Minibinder design against ribosomal RNA small subunit methyltransferase E

The target is ribosomal RNA small subunit methyltransferase E from Verrucomicrobiota, or possibly one domain of it.

Target sequence: MATPRFFIPPAQWNPEAPVMPPDEARHCALVLRLAAGSSVVLFNGEGEEQSATITEVTKRDVVLEPGPVTRTVPLACRVALGQALPKGKNMELIVQKGTELGVSAVYPIISDRAVVRVDARDLDKKRDKWQRVAIEACKQSGQNILPKVATPASMEETLAAAAKEFDLIIIASLQPGAQPLKPLLADYLEMHSGAMPKSVLVLIGPEGDFTPAEVNNAIAAGARPMTLGPIILRTETAALYSLSVLGHELF

Starting binder, 89 residues: MSALEELRELLADPENRENFLAMRRRTLEEIRSQGLSPEARIGPLLGMTIRAAARAFAAKSPQERQSASFQAAMYFGVLVELLEEARRQ

Predicted starting complex, target first:
Amino acid sequence: MATPRFFIPPAQWNPEAPVMPPDEARHCALVLRLAAGSSVVLFNGEGEEQSATITEVTKRDVVLEPGPVTRTVPLACRVALGQALPKGKNMELIVQKGTELGVSAVYPIISDRAVVRVDARDLDKKRDKWQRVAIEACKQSGQNILPKVATPASMEETLAAAAKEFDLIIIASLQPGAQPLKPLLADYLEMHSGAMPKSVLVLIGPEGDFTPAEVNNAIAAGARPMTLGPIILRTETAALYSLSVLGHELF
Amino acid sequence: MSALEELRELLADPENRENFLAMRRRTLEEIRSQGLSPEARIGPLLGMTIRAAARAFAAKSPQERQSASFQAAMYFGVLVELLEEARRQ
Repeated sequence: MATPRFFIPPAQWNPEAPVMPPDEARHCALVLRLAAGSSVVLFNGEGEEQSATITEVTKRDVVLEPGPVTRTVPLACRVALGQALPKGKNMELIVQKGTELGVSAVYPIISDRAVVRVDARDLDKKRDKWQRVAIEACKQSGQNILPKVATPASMEETLAAAAKEFDLIIIASLQPGAQPLKPLLADYLEMHSGAMPKSVLVLIGPEGDFTPAEVNNAIAAGARPMTLGPIILRTETAALYSLSVLGHELF
Repeated sequence: MSALEELRELLADPENRENFLAMRRRTLEEIRSQGLSPEARIGPLLGMTIRAAARAFAAKSPQERQSASFQAAMYFGVLVELLEEARRQ
């Protein structure tokens, strides 16, 4: 059985005297029903994990004996996903599986053709919900680096921030000039003296795709259009496929 | 229909022409930001142009040919700009 994993935010991370946050302690004691003598793993989402042993469990507290700390080396490239909000629970699936695929960050996008109605007053709640999905995925997959989920924003706002942060911005598109990933990367290497990008943002549209205006704005901001092949993919499939092929080429 | 005729038809659409020019401008800006001379970039740009043209020639579908032809023409436009800059220096 896999050792249970618990998230401790970096601000509370103290390997000499580890303390589970209240929600994690309740999960440990009441949901998982772990007892004194059980081994657990703590992780901070920034690449550190610590083994520990439970010495005492109460309803509200889990007392830990600290064990060794180890550190995960970050992947060679940060691959982030800009995801137009999909229908239903597909965003949760994308965040969950994207975390398993090593996504570095998720930027939810309120696109012009979004099917999902988004109340501006609930944006932080949506971000927090999806951030919890990413935390749970890290627990289940054994990952120590937690992808950050941004508050939903417009395409324009996302692109303005991305221009300063990413070496390469890709937009999945059927527009003329869209290339498969390999030629796209070959051209990048040619333009950058053989250097691979260290940070990539891939933009994936909603079920109705990005509008031509949104694609044009992305191109003007430096995005390169990428085709996902001849098969039309559902938005969640396109996201996971894109992360998979980028990871294959860049990790 | 020839790849050149297909490209002309594609660019007859104002939206496609606007995209083409935007990609060309963005490519030039990226190259200029590198701080290298126009001469240093001519070889890589020529290689990119030729590879895109080769993809257009070998394309298995009209969509692949159209996409690769678009890229080849866009890179060729950038190459011409760099050649003009090199002559001025």

The site comprises the target's Q175–P180 loop, a helix bearing acidic D187 and E190 beside M191, and a stretch from P212 to P225. The binder faces it mainly with helices 2, 3 and 4. Residues numbered above 89 always belong to the target, and the rest to the binder.

All structures and effects on binding are computed, not measured in experiments. Each candidate is built on and compared with the parent sequence, the best design so far.

Candidate 1. R51E, S67D and F70V together are predicted to be severely damaging. No reliable complex emerges. In the parent, R51 forms salt bridges with target D187 and E190, while S67 and F70 meet the P176–A178 loop. Added negative charge and a smaller side chain at 70 could each contribute.

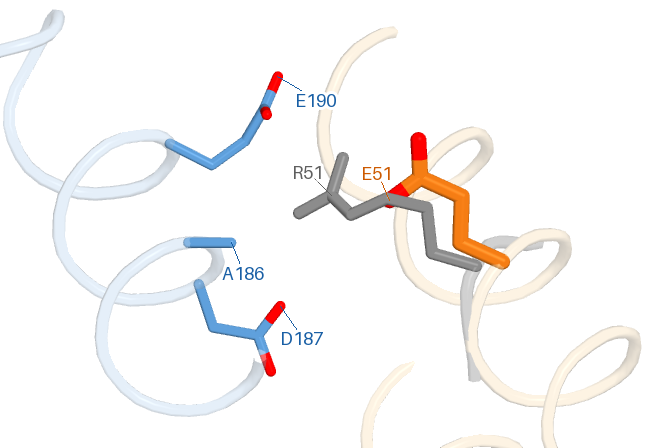
R51E laid onto the parent's pose near target A186, D187 and E190, with the old side chain gray, the new one orange and target residues blue. The close-ups each come from a single predicted structure, whose polar contacts are dashed; only those that persist from model to model count as bonds in the text.

Candidate 2. With N19R, A22P and M48L, computed binding goes down sharply. R19 keeps the hydrogen bond to target Q175 but loses the one to N216, and L48 touches the same residues as methionine. P22 only grazes I219 and A220, but proline lacks a backbone NH and may disturb helix 2.

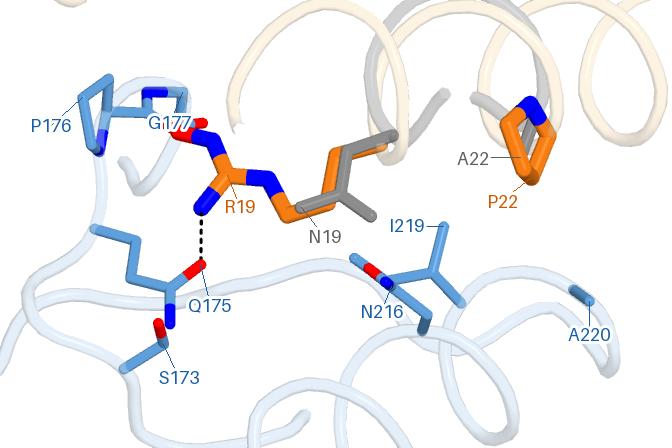
N19R and A22P beside target Q175, N216, I219 and A220.

Candidate 3. E15Q with M48V is predicted to be advantageous. Q15 in helix 2 largely withdraws from target P212. In helix 3, the shorter V48 still lies against D187, E190 and M191, and nearby L45 now reaches M191. A compact side chain may let this helix settle closer, though neither replacement is tested alone. This becomes the parent sequence.

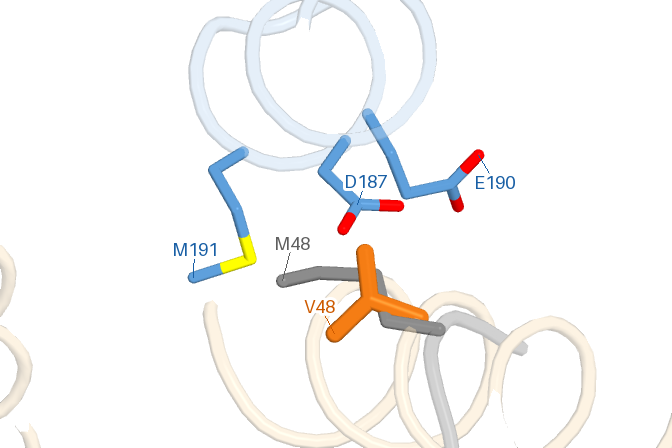
M48V against target D187, E190 and M191.

Candidate 4. The combination of P44Y, R51K and Y75F is predicted to be strongly deleterious. Y44 in helix 3 still touches target E190 and adds a hydrogen bond to S193. K51 pairs with E190 but gives up D187 and the A186 backbone, while F75 lacks the hydroxyl that bonded to D187. Weaker engagement of D187, bulk at 44, or both may be responsible.

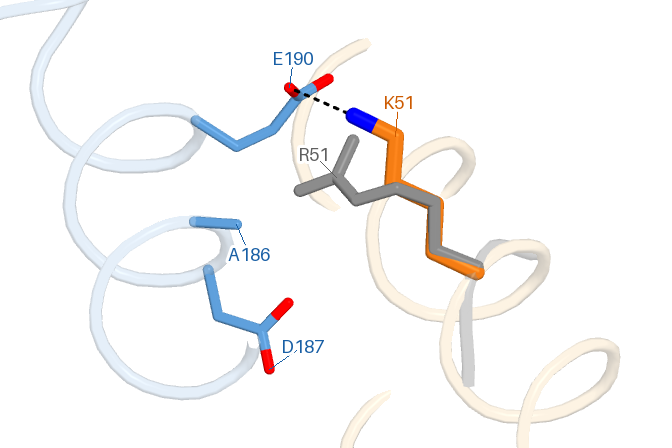
R51K near target A186, D187 and E190.

Candidate 5. E30K, P44E and Y75F send computed binding far down. K30 in helix 2 rests on target H192, losing the glutamate's hydrogen bond there and its salt bridge to R224. F75 again cannot bond to D187. E44 gains hydrogen bonds to S193 but puts a carboxylate beside acidic E190, which may outweigh them.

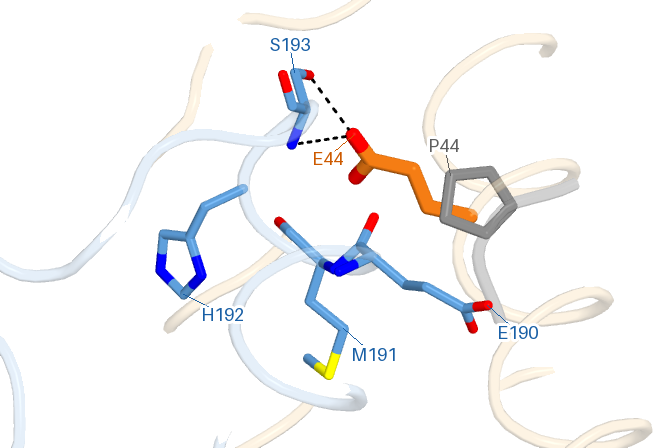
P44E beside target E190, M191, H192 and S193.

Candidate 6. R26Y, R51E and Y75F are predicted to be tolerated, and the parent stays. Y26 lies on target A221 and G222 without the arginine's backbone hydrogen bonds. E51 has no lasting contact and F75 loses its bond to D187, while T27 and R55 gain bonds to R224 and Q179. So neither R51E nor Y75F is necessarily harmful, which points toward their companions in earlier candidates.

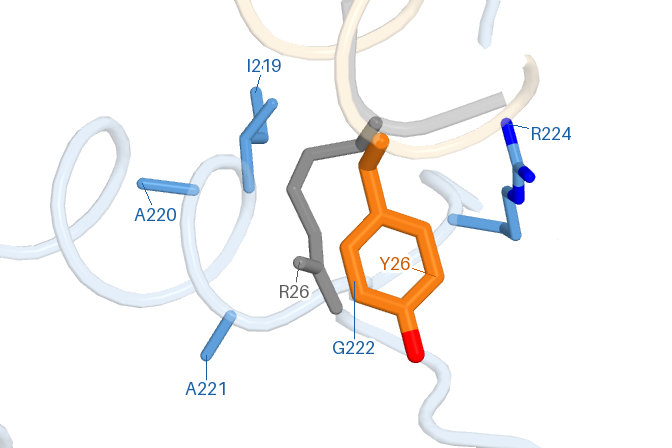
R26Y near target A220, A221, G222 and R224.

Candidate 7. For E18K, M23P and E30R, the predicted effect is severely damaging. The binder has no dependable placement. E18 only brushes target N216 in the parent, but M23 covers I219 and P225, and E30 pairs with R224. Proline within helix 2 is a plausible culprit, although the charge reversals may contribute.

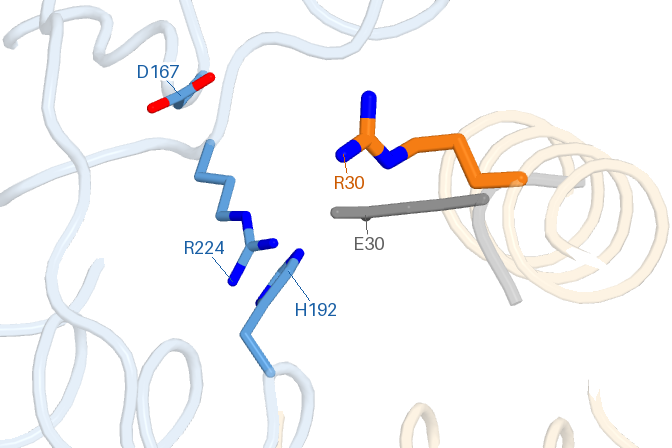
E30R laid onto the parent's pose near target D167, H192 and R224.

Candidate 8. Computed binding drops steeply with P44E, V48I and R51F. The model finds no convincing complex. All these positions in helix 3 face target E190, and 48 and 51 also meet D187. Adding an acid, enlarging the valine and removing a positive charge could together spoil the match to this acidic surface.

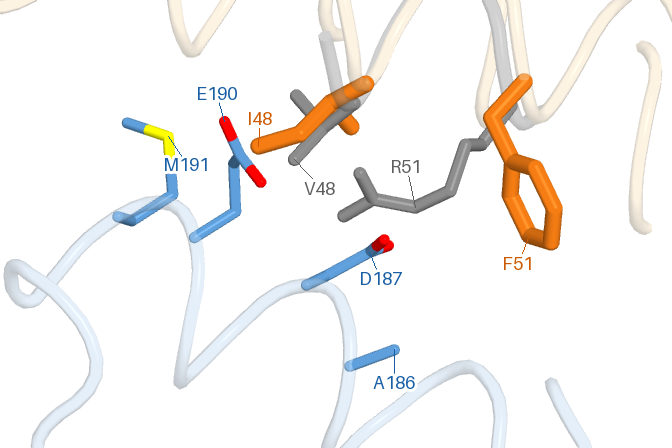
V48I and R51F laid onto the parent's pose at target D187, E190 and M191.

Candidate 9. N19L plus S67G is predicted to be neutral, leaving the parent unchanged. L19 trades hydrogen bonds with target Q175 and N216 for nonpolar contact with Q175 and P176. G67 only skims the loop where serine touched G177. Neither polar side chain appears essential.

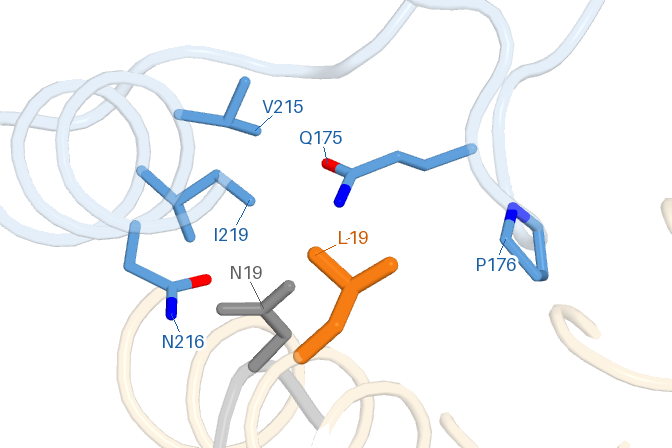
N19L among target Q175, P176, N216 and I219.

Candidate 10. Q15E, Q34L and P44A are predicted to be beneficial. E15 restores the original contact with target P212. L34, at the end of helix 2, swaps a hydrogen bond to the M191 backbone for packing against H192, and A44 stays against E190. T27 and E30 now touch M191 as L45 and V48 leave it. Leucine on the histidine ring and a small residue at 44 may both help. This set is carried forward as the parent.

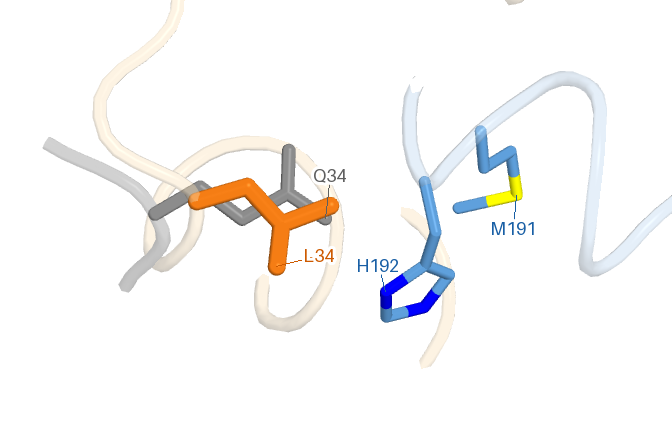
Q34L beside target M191 and H192.

Candidate 11. With E15F and E30R, computed binding is essentially unchanged, and the parent is kept. F15 covers target N216 as well as P212. R30 loses the R224 salt bridge but hydrogen-bonds to Y188, H192 and the D167 backbone, which may compensate. This strengthens the suspicion of proline in candidate 7.

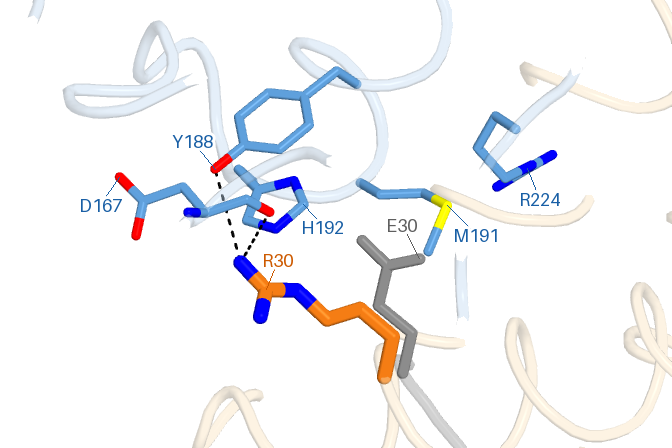
E30R among target D167, Y188, H192 and R224.

Candidate 12. A22V, M23Q and L36K make computed binding go up. Where alanine scarcely reached the target, V22 sits against N216, I219 and A220. Q23 keeps methionine's contacts with I219 and P225 and adds a hydrogen bond to the G177 backbone. In the loop after helix 2, K36 turns a glancing contact into hydrogen bonds with S193 and the M191 backbone. Each could contribute, and all enter the parent sequence.

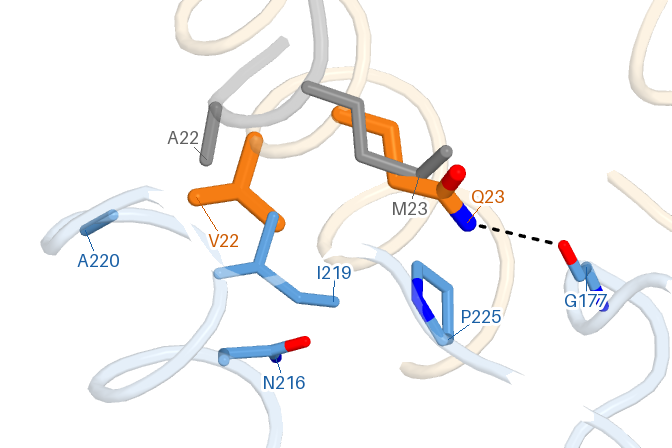
M23Q and A22V near target G177, N216, I219, A220 and P225.

Candidate 13. The replacements Q23E, R51K and S67A are predicted to be neutral and are not adopted. E23 still touches target I219 and P225 but loses the G177 hydrogen bond. K51 shifts the salt bridge from D187 to E190, and A67 cannot bond to the A178 backbone. New contacts elsewhere, including R55 with Q179, may offset these losses.

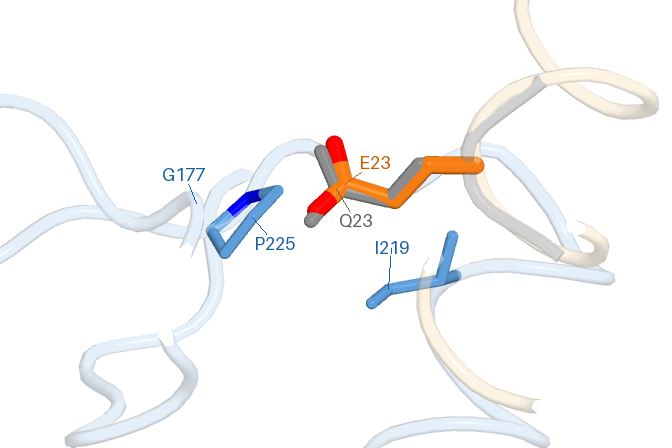
Q23E near target G177, I219 and P225.

Candidate 14. V22E, R26K and F70E are predicted to be highly deleterious. E22 loses target N216 and places a charge against nonpolar I219 and A220. K26 bonds to the backbone of A220 instead of A223. In helix 4, E70 gains a hydrogen bond to G177, but a carboxylate probably suits this proline–glycine surface less well than an aromatic ring.

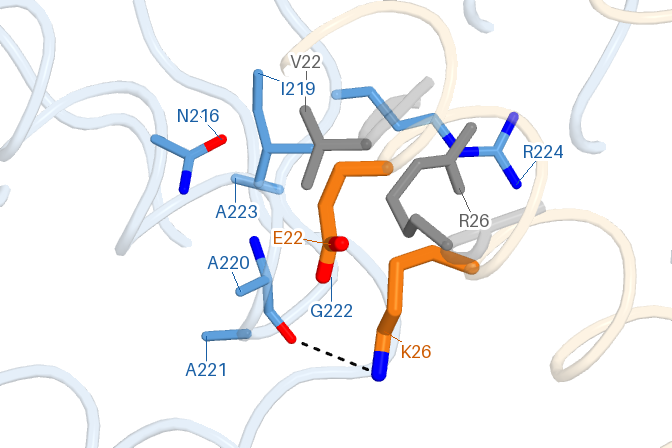
R26K and V22E along target N216, I219, A220 and A223.

Candidate 15. Computed binding goes down with N19F, V22E and F70Q. F19 spreads over target Q175–G177, V215, I219 and P225 but gives up asparagine's hydrogen bonds. E22 keeps valine's neighbours, Q70 bonds to the P176 backbone, and Q23 loses its bond to G177. Broader contact does not help here, perhaps because polar groups replace nonpolar ones at 22 and 70.

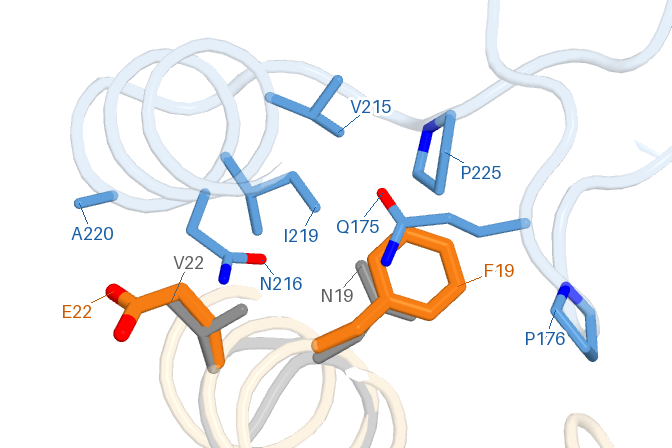
N19F and V22E near target Q175, P176, N216, I219 and P225.

Candidate 16. E30V with L34A is predicted to be damaging. V30 hardly reaches target M191 and loses both the H192 hydrogen bond and the R224 salt bridge. A34 no longer meets H192, and K36 loses its bond to M191. Shorter side chains apparently leave this end of helix 2 out of reach.

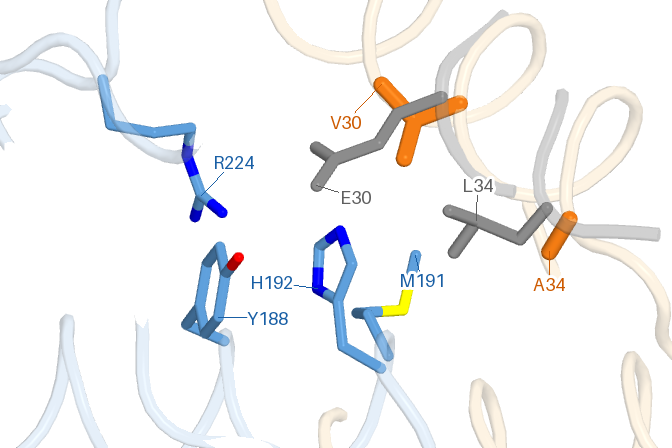
E30V and L34A near target M191, H192 and R224.

Candidate 17. K36L, V48M and F70E are predicted to be very damaging. No trustworthy binding arrangement results. L36 cannot make lysine's hydrogen bonds to target M191 and S193, M48 adds length facing D187 and E190, and E70 removes the ring from G177. The starting binder accommodates both L36 and M48, so F70E is the likeliest cause.

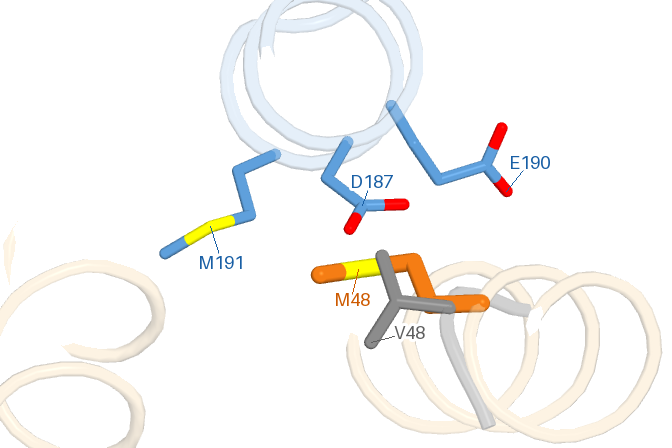
V48M laid onto the parent's pose at target D187, E190 and M191.

Candidate 12 is the best design overall, with a confidently modelled interface and far better predicted binding than the start. It differs from the start by A22V, M23Q, Q34L, L36K, P44A and M48V.

Final sequence: MSALEELRELLADPENRENFLVQRRRTLEEIRSLGKSPEARIGALLGVTIRAAARAFAAKSPQERQSASFQAAMYFGVLVELLEEARRQ

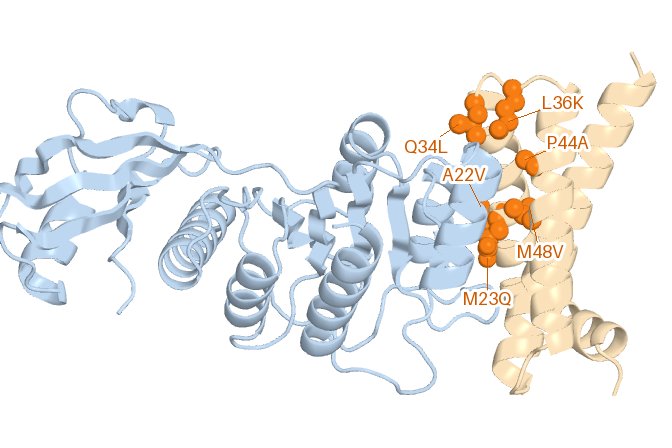
The final complex, with the target pale blue, the binder pale orange and side chains that differ from the start as orange spheres.

Because replacements always come in groups, the preferences at single positions are inferences. At the target's P176–G177 loop, the predictions favor keeping F70, since every candidate replacing it fares worse. Over I219, A220 and P225, they favor a compact nonpolar residue such as valine at 22 and a long one at 23, where glutamine also reaches G177.

Around target M191–S193, the predictions favor leucine at 34, a hydrogen-bond donor such as lysine at 36, and a far-reaching polar residue at 30: glutamate pairs with R224, while arginine can find other partners. Facing D187 and E190, they favor small residues, alanine at 44 and valine at 48. R51, R55 and Y75 complement D187, although 51 and 75 can accept substitutes, as can 15, 19, 26 and 67.

The predictions argue against proline within helix 2, glutamate at 22 or 70, bulky or acidic residues at 44, and shortening 30 and 34 together.